# Substitutions in a minibinder against a bacterial HTH cro/C1-type domain-containing protein

The target was a bacterial HTH cro/C1-type domain-containing protein.

Target sequence: MILVRQEIGEVLRDFRLQKGRTLRQVAGRASVALGYLSEVERGQKEASSEILASVAEALDVPISTIMREVGDRISVLEGLQVFPDVVPDDLVALDRDIQPQLSLR

Starting minibinder: SEEGYMPLYNAIARIITKYAAAGYDMDEVNQFIKKALVKFYGLFRTKIIIKILIEMAEKKKNFQVVKQLKRIEKLLQ

Folding the sequences together gives this model.
């Protein structure tokens, strides 16, 4: 059985780690208890819409981005294949770049 | 199947090879590649894609590409 709250928790944890932030930092900024946020990340508590919005704001991640990542995780768990049939435009440009002095910003 | 990833693999392998040979800061190049993949595919799918690309590079014995892809994988952790 796929538990949506568990996948939401994993996504929130992934973004927190990507941002280099601790549970304490995010919990403080979102005005939630540290232990509560820990339980949310582990899928042991369901965050209300208001809590999810506060945590997303504390992470500086749009809620739409969070929900997209949740959907992607659930798709894989449902056995849907992930096939890149397109090279992203930014990589096409970098591969095609004839100006070697252009560097990553 | 790995065949569906071949266009992406070839593009990234060419980028890594070309920019490394030209003496670019590969930390900056790897950050660009990571950001481009995450922007297009999202964080979770990019993690899966990177593991597949590493396996493809290992099978092709392209150890320069393996090295940089593993550094990109670390940036995703």
């Amino acid at each position: 059985m796929i538990l949506v709250r568990q996948e939401i928790g994993e996504v929130l944890r992934d973004f927190r780690l990507q941002k280099g932030r601790t549970l304490r930092q995010v919990a403080g900024r979102a005005s939630v208890a540290l232990g509560y946020l820990s339980e949310v990340e582990r899928g042991q508590k369901e965050a209300s819409s208001e809590i999810l919005a506060s945590v997303a704001e504390a992470l500086d991640v749009p809620i739409s981005t969070i929900m997209r990542e949740v959907g992607d995780r659930i798709s894989v768990l449902e056995g849907l294949q992930v096939f890149p049939d397109v090279v992203p435009d930014d990589l096409v440009a970098l591969d095609r770049d004839i100006q070697p002095q252009l560097s990553l910003r | 199947s790995e065949e569906g990833y071949m266009p992406l693999y070839n593009a990234i392998a060419r980028i890594i090879t070309k920019y490394a040979a030209a003496g670019y800061d590969m930390d900056e190049v790897n950050q660009f590649i990571k950001k481009a993949l995450v922007k297009f595919y999202g964080l979770f799918r990019t993690k899966i894609i990177i593991k597949i690309l590493i396996e493809m590079a290992e099978k092709k014995k392209n150890f320069q590409v393996v090295k940089q892809l593993k550094r990109i994988e670390k940036l995703l952790q």

All structures and effects on binding described here were predicted computationally, not measured.

## 1. L8A+E28Y+I33L

In the starting binder, L8 (helix 1) rested on target V87, while in helix 2, E28 grazed target S103 and I33 contacted target L91. L8A+E28Y+I33L was predicted to weaken binding greatly, so the starting design remained the baseline. No reliable bound arrangement emerged, leaving the cause unresolved.

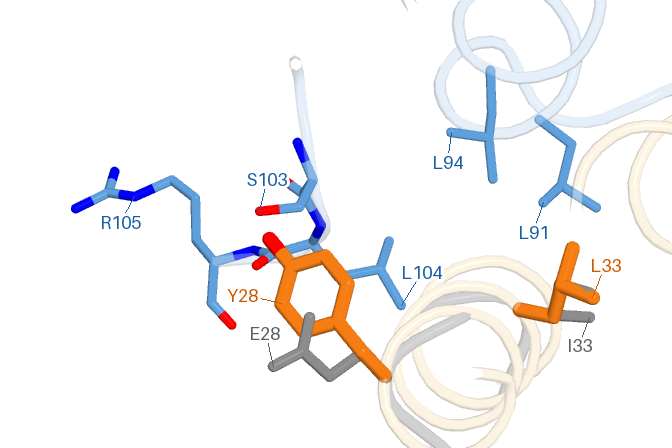
E28Y and I33L overlaid on the baseline pose near target L91 and S103, with old side chains gray, new ones orange and target residues blue. In every panel, a dashed line is a polar contact in that particular model; the text goes by what most predictions agree on, which may be fewer bonds.

## 2. G4Q+F32Q+F40H

Binder G4 (helix 1) scarcely reached target P84. In helix 2, F32 lay against target D90, L91 and L94, and F40 contacted target P88, its backbone hydrogen-bonding to target R68. Predicted affinity increased with G4Q+F32Q+F40H, which became the baseline. Q4 now met target F83, Q32 kept target L94, H40 kept target P88, and binder A36 gained target D90. Polar side chains may have suited this acidic region better, although individual contributions were not separated.

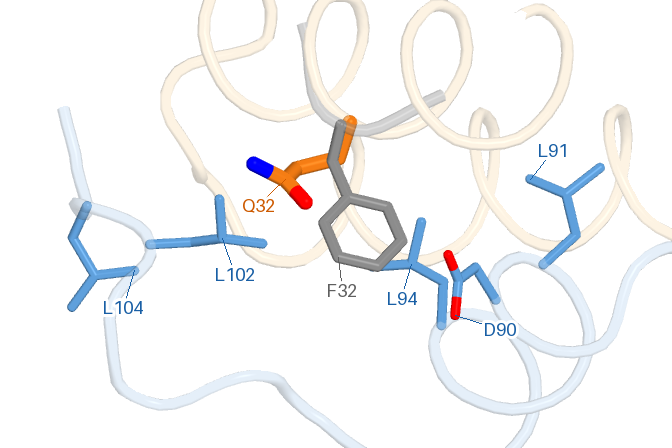
F32Q beside target D90, L91 and L94.

## 3. K35E

K35E reversed a charge on binder helix 2, at a position without persistent target contact. Predicted binding was greatly improved, and the substitution was carried forward. E35 made no persistent contact either, but binder H40 gained a hydrogen bond to target D85, and binder I48 and I49 reached target V82. The benefit was presumably indirect, perhaps electrostatic or conformational.

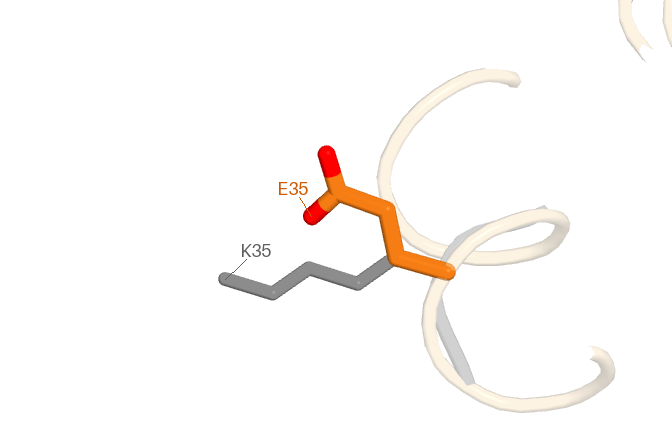
K35E, with no target residue near enough to draw.

## 4. Q32F

Q32F restored the original phenylalanine in helix 2, where the baseline glutamine now hydrogen-bonded to target Q101. The reversion was computed to be highly unfavorable and was discarded. The ring contacted target D90 and L94, while binder A36 lost target D90. Trading a hydrogen bond for a bulky nonpolar group beside a carboxylate probably accounted for the penalty.

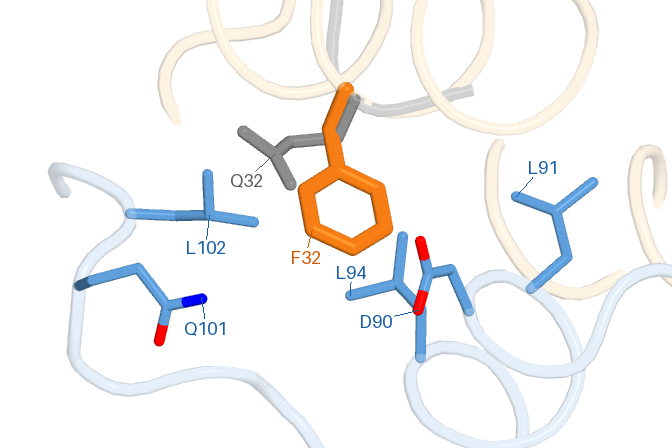
Q32F among target D90, L94 and Q101.

## 5. K18R

Binder K18 (helix 1) formed a salt bridge with target D95 and hydrogen-bonded to its backbone. K18R left predicted binding essentially unchanged, and lysine was retained. Arginine reproduced both interactions, suggesting that either long, positively charged side chain could serve.

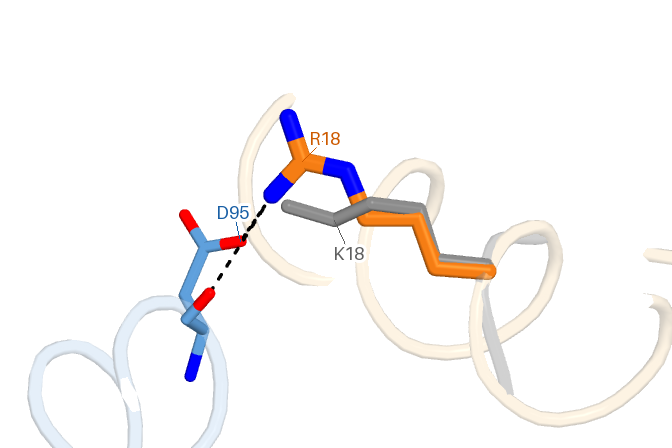
K18R next to target D95.

## 6. I49W

I49W enlarged a helix 3 residue that leaned on target V82. Predicted affinity decreased, so isoleucine stayed. Tryptophan spanned target V82, F83 and P84, and binder R45 gained a hydrogen bond to target S75. However, binder Y5 and I48 lost their interactions with target V82, and binder H40 lost target D85. The indole apparently gained surface at its neighbors' expense.

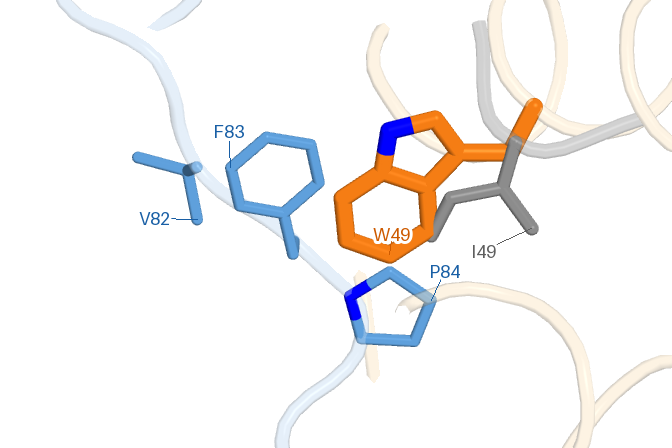
I49W alongside target V82, F83 and P84.

## 7. Y5F+G23Y+L43S

Binder Y5 (helix 1) contacted target P84 and hydrogen-bonded to the target V82 backbone, and loop residue G23 paired backbones with target R105. L43 (helix 3) lay against target D14 and Q18, its backbone bonding to target E69. Y5F+G23Y+L43S was expected to be a much weaker binder and was rejected. Y23 preserved the backbone pairing, but F5 shifted to target F83 and S43 only brushed target E69. Losing the tyrosine hydroxyl, the leucine's bulk or both was the likely cause.

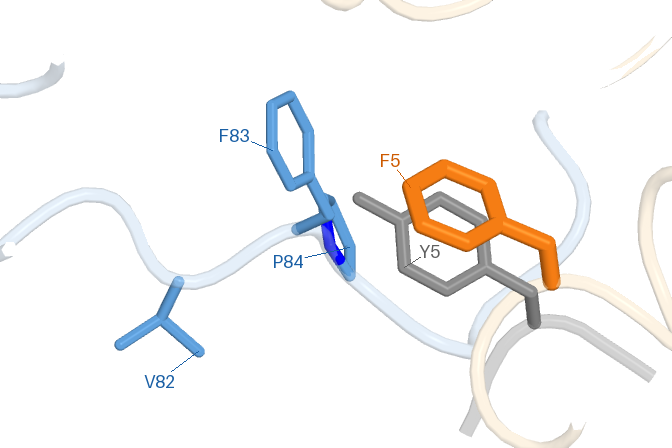
Y5F near target V82, F83 and P84.

## 8. E28I

Binder E28 (helix 2) hydrogen-bonded to both the backbone and side chain of target S103. With E28I, predicted affinity decreased sharply, and the baseline stood. Isoleucine settled against target L102 instead, and binder Y5 and Y19 lost hydrogen bonds to the backbones of target V82 and L94, respectively. Glutamate probably anchored the target's C-terminal loop in a way that a hydrocarbon side chain could not.

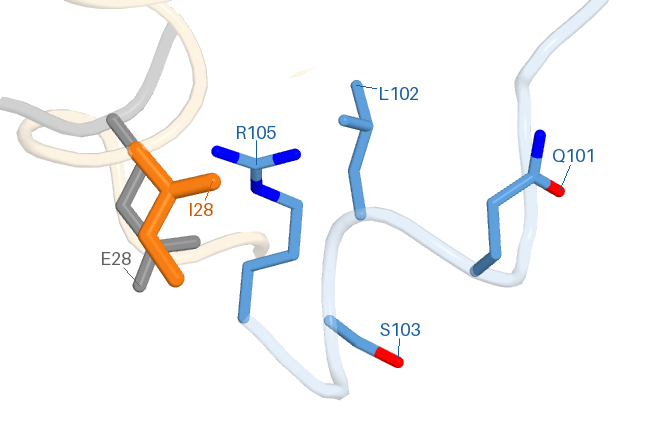
E28I beside target L102 and S103.

## 9. I12L

I12L exchanged isomers at a helix 1 position touching target L91. It was predicted to strengthen binding and joined the baseline. Leucine touched the same residue, so the contacts did not explain the gain; a closer fit or leucine's greater helix propensity may have contributed.

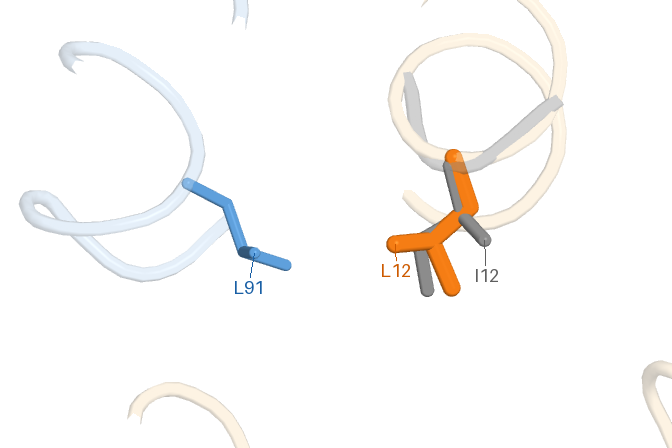
I12L against target L91.

## 10. I15S+Q32L+R45E

Binder I15 (helix 1) contacted target L91, L94 and D95, and Q32 (helix 2) now only skimmed target L94, Q101 and L102. R45 (helix 3) touched target V82 and formed a salt bridge with target D72. I15S+Q32L+R45E greatly reduced predicted binding and was dropped. The variant could not be placed dependably on the target. Lost hydrophobic packing, lost polarity at position 32 and repulsion from target D72 were all plausible causes.

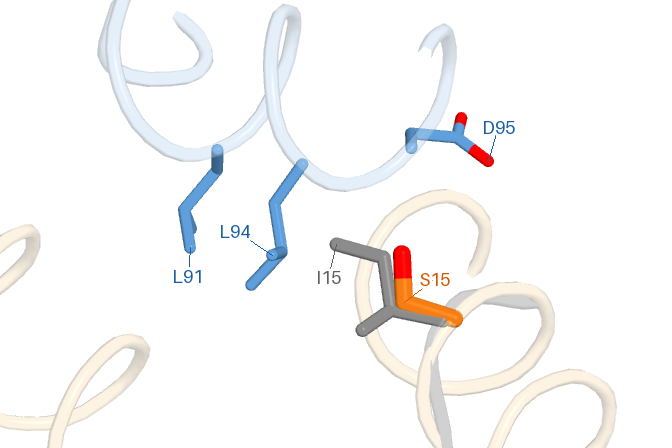
I15S superimposed on the baseline pose near target L91, L94 and D95.

## 11. Q4M+L43A+L76A

Binder Q4 contacted target F83, L43 engaged target D14, Q18 and E69, and the backbone of L76 (helix 4) hydrogen-bonded to target Q18. Q4M+L43A+L76A was computed to be strongly unfavorable and was not kept. M4 still met target F83, but A43 retained only its backbone bond to target E69, and A76 disengaged. Binder K34 and L75 also lost target Q18, and binder K47 lost its salt bridge to target D14, suggesting a loosened grip on that target helix.

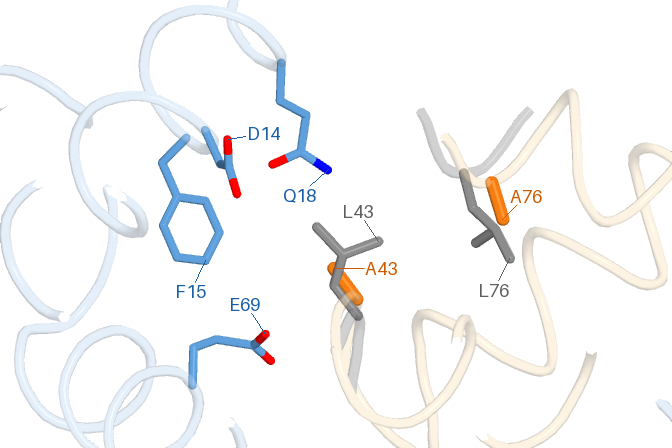
L43A and L76A with target D14, F15, Q18 and E69.

## 12. L76Q

L76Q altered only the helix 4 leucine whose backbone bonded to target Q18. Predicted binding was reduced, and leucine was retained. Q76 had no lasting contact, and binder K34 and L75 again lost their bonds to target Q18. Because glutamine offers the same backbone groups, the leucine side chain probably helped position the binder's C-terminus.

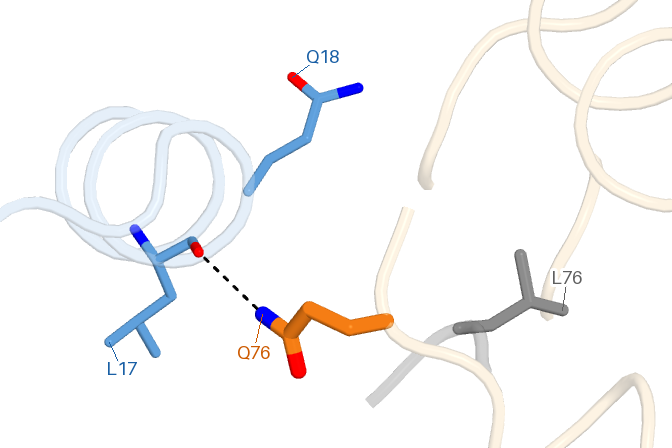
L76Q near target L17 and Q18, with the baseline binder overlaid on the variant's pose.

## 13. K34S

K34S shortened a helix 2 side chain that hydrogen-bonded to target Q18. A large decrease in predicted affinity followed, leaving the baseline in place. Serine made no stable contact, and binder V29, A36 and L76 lost target L102, D90 and Q18, respectively. Lysine's reach seemed to matter, since a short polar group did not replace it.

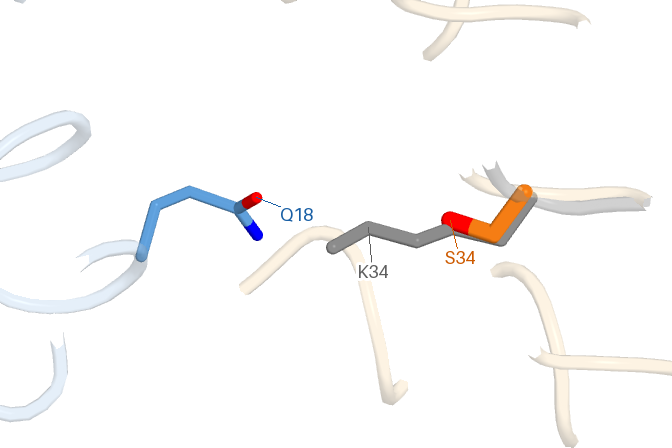
K34S with target Q18.

## 14. Y24L+A36Y+F44N

Binder loop residue Y24 lay against target I98, L102, S103 and L104, and A36 (helix 2) against target D90 and L91. F44 (helix 3) covered target D72, R73 and V76, its backbone bonding to target E69. Y24L+A36Y+F44N was predicted to weaken binding severely and was set aside. No trustworthy pose was obtained. Removing two aromatic surfaces or crowding the alanine site could each have contributed.

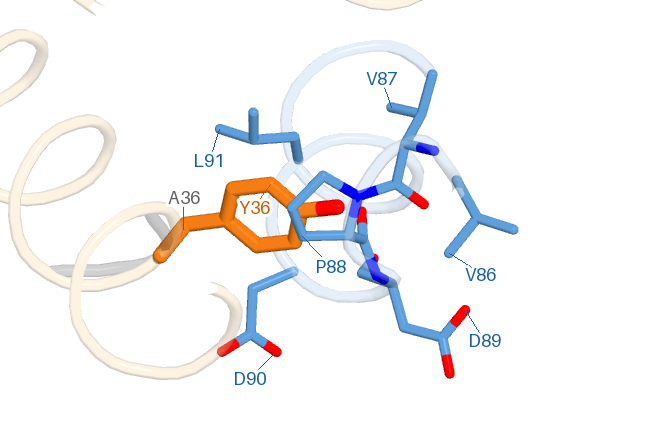
A36Y placed on the baseline pose beside target residues V86 through L91.

## 15. N10S+Y19K+N62D

Binder N10 (helix 1) and N62 (a loop) lacked consistent target contacts. Y19 (helix 1) touched target L94, I98 and L102 and hydrogen-bonded to the backbones of target L94 and D97. N10S+Y19K+N62D was expected to be a weaker binder and was not adopted. S10 and D62 remained unengaged, while K19 kept target L94 and I98 but neither hydrogen bond, and binder G23 lost target R105. The contacts pointed toward Y19K, although it was not tested alone.

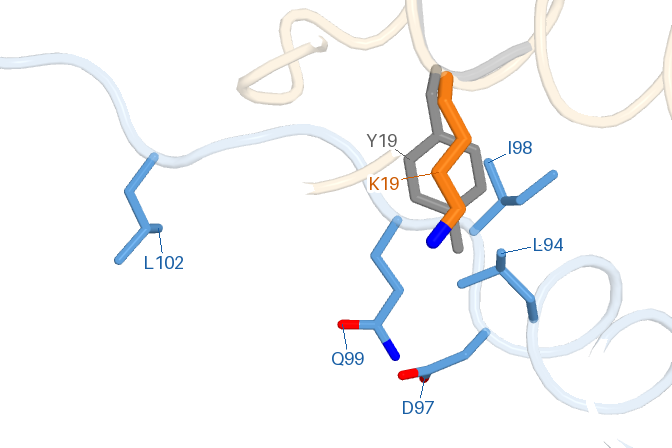
Y19K among target L94, D97, I98 and L102.

## 16. Y5M

Y5M replaced the helix 1 tyrosine that rested on target F83 and P84 and bonded to the target V82 backbone. Predicted affinity decreased substantially, so tyrosine stayed. Methionine preserved the packing without the hydrogen bond, and binder Q4 and L8 lost target F83 and P84, respectively. The same losses had accompanied the variant containing Y5F, suggesting that the hydroxyl helped align this target loop.

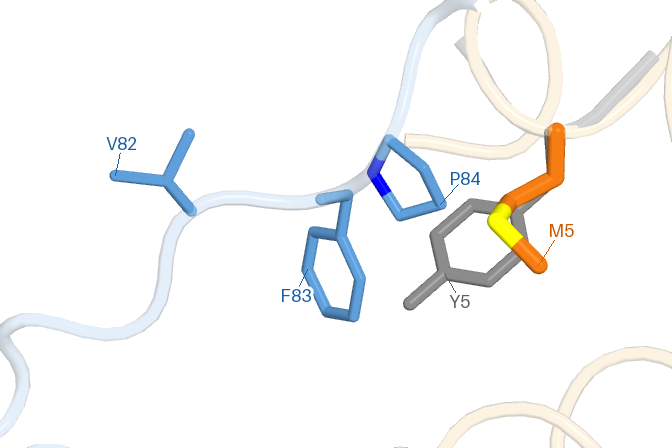
Y5M beside target V82, F83 and P84.

## 17. Y5M+G42Y+F44W

Binder Y5 engaged target V82 through P84, loop residue G42 lightly touched target R68 and E69, and F44 engaged target E69, D72, R73 and V76. Y5M+G42Y+F44W was computed to be very unfavorable and was discarded. M5 and Y42 made only marginal contacts, while W44 lost target V76 and reached target D14. Binder K47 also approached the like-charged target R13. Y5M alone had carried a large penalty, so the effect of the added bulk remained uncertain.

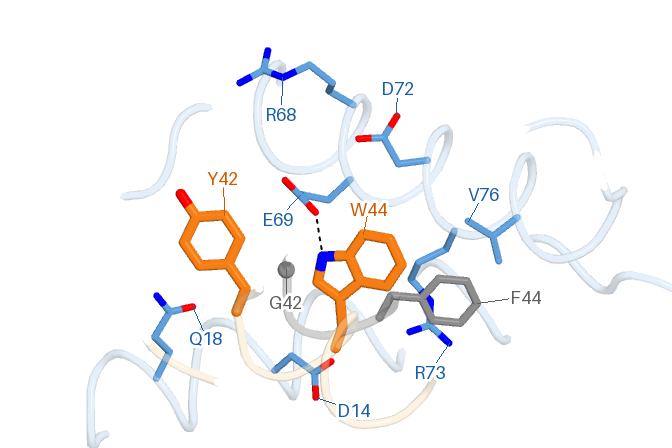
F44W and G42Y near target D14, Q18, E69, D72 and R73.

## 18. Y19K+M26I+F44Y

Binder Y19 held target L94, D97, I98 and L102, M26 (helix 2) had no regular partner, and F44 lay along the target helix from E69 to V76. Y19K+M26I+F44Y reduced predicted binding, and the baseline was kept. Y44 reproduced the phenylalanine's contacts and I26 stayed unengaged, but K19 again lacked both hydrogen bonds and the contact with target L102. The recurrence supported, without proving, a preference for tyrosine at position 19.

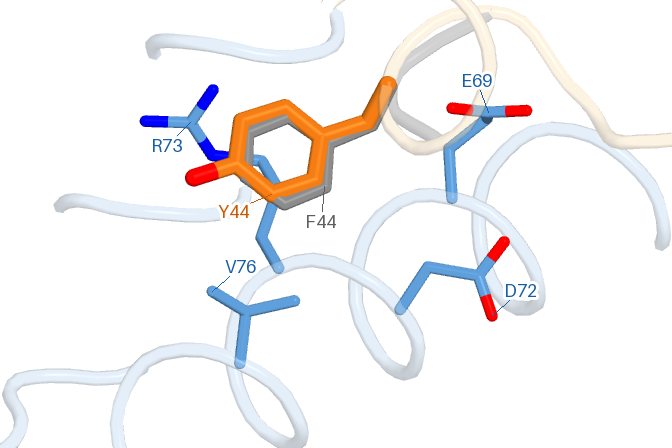
F44Y against target E69, D72, R73 and V76.

## 19. L8H

L8H placed a polar ring at a helix 1 position contacting target P84. The substitution was predicted to weaken binding markedly and was rejected. Histidine touched target V86 and V87 and hydrogen-bonded to the former's backbone, but binder I48 and I49 both lost target V82. The new bond may have drawn the target loop away from its hydrophobic contacts.

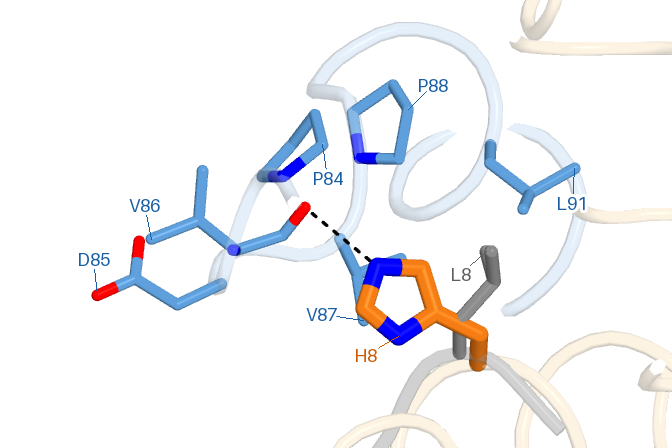
L8H near target P84, V86 and V87.

## Final design and interface preferences

The best design carried G4Q+I12L+F32Q+K35E+F40H. Its interface was modelled with confidence, and it was expected to be a much stronger binder than the starting design.

Final sequence: SEEQYMPLYNALARIITKYAAAGYDMDEVNQQIKEALVKHYGLFRTKIIIKILIEMAEKKKNFQVVKQLKRIEKLLQ

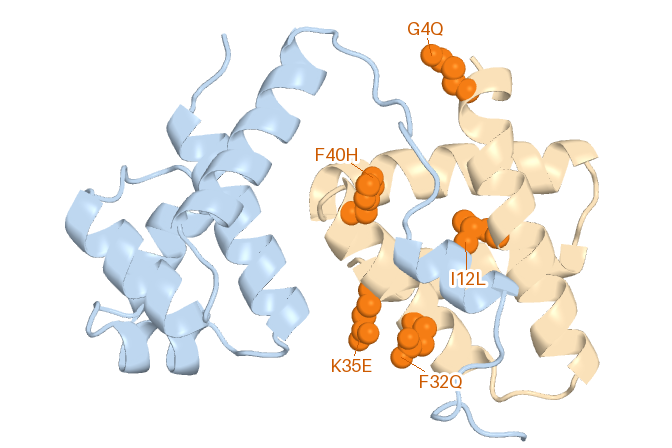
The final complex, with the target pale blue, the binder pale orange and side chains differing from the start as orange spheres.

The predictions favored a binder that held the target's C-terminal stretch through hydrophobic packing combined with hydrogen bonds. Aliphatic binder residues L8, I48 and I49 supported target V82 and P84, while L12, I15, I33, A36 and L37 surrounded target L91. Tyrosine at binder positions 5 and 19 supplied both a ring and a hydroxyl for the target backbone, and binder Y24 and E28 secured the region around target S103. Glutamine was preferred to phenylalanine at binder position 32, and glutamate to lysine at position 35, despite its lack of direct contact.

On the target helices, the predictions favored large nonpolar side chains at binder positions 43 and 44, with binder K34 and L76 maintaining hydrogen bonds to target Q18. Basic binder residues R14, K39, R45 and K47 complemented target D95, D90, D72 and D14, respectively. The predictions argued against removing the hydrogen-bonding groups at binder positions 5, 28 and 34, and against substitutions such as I49W and L8H, which added local contacts while established ones nearby were lost.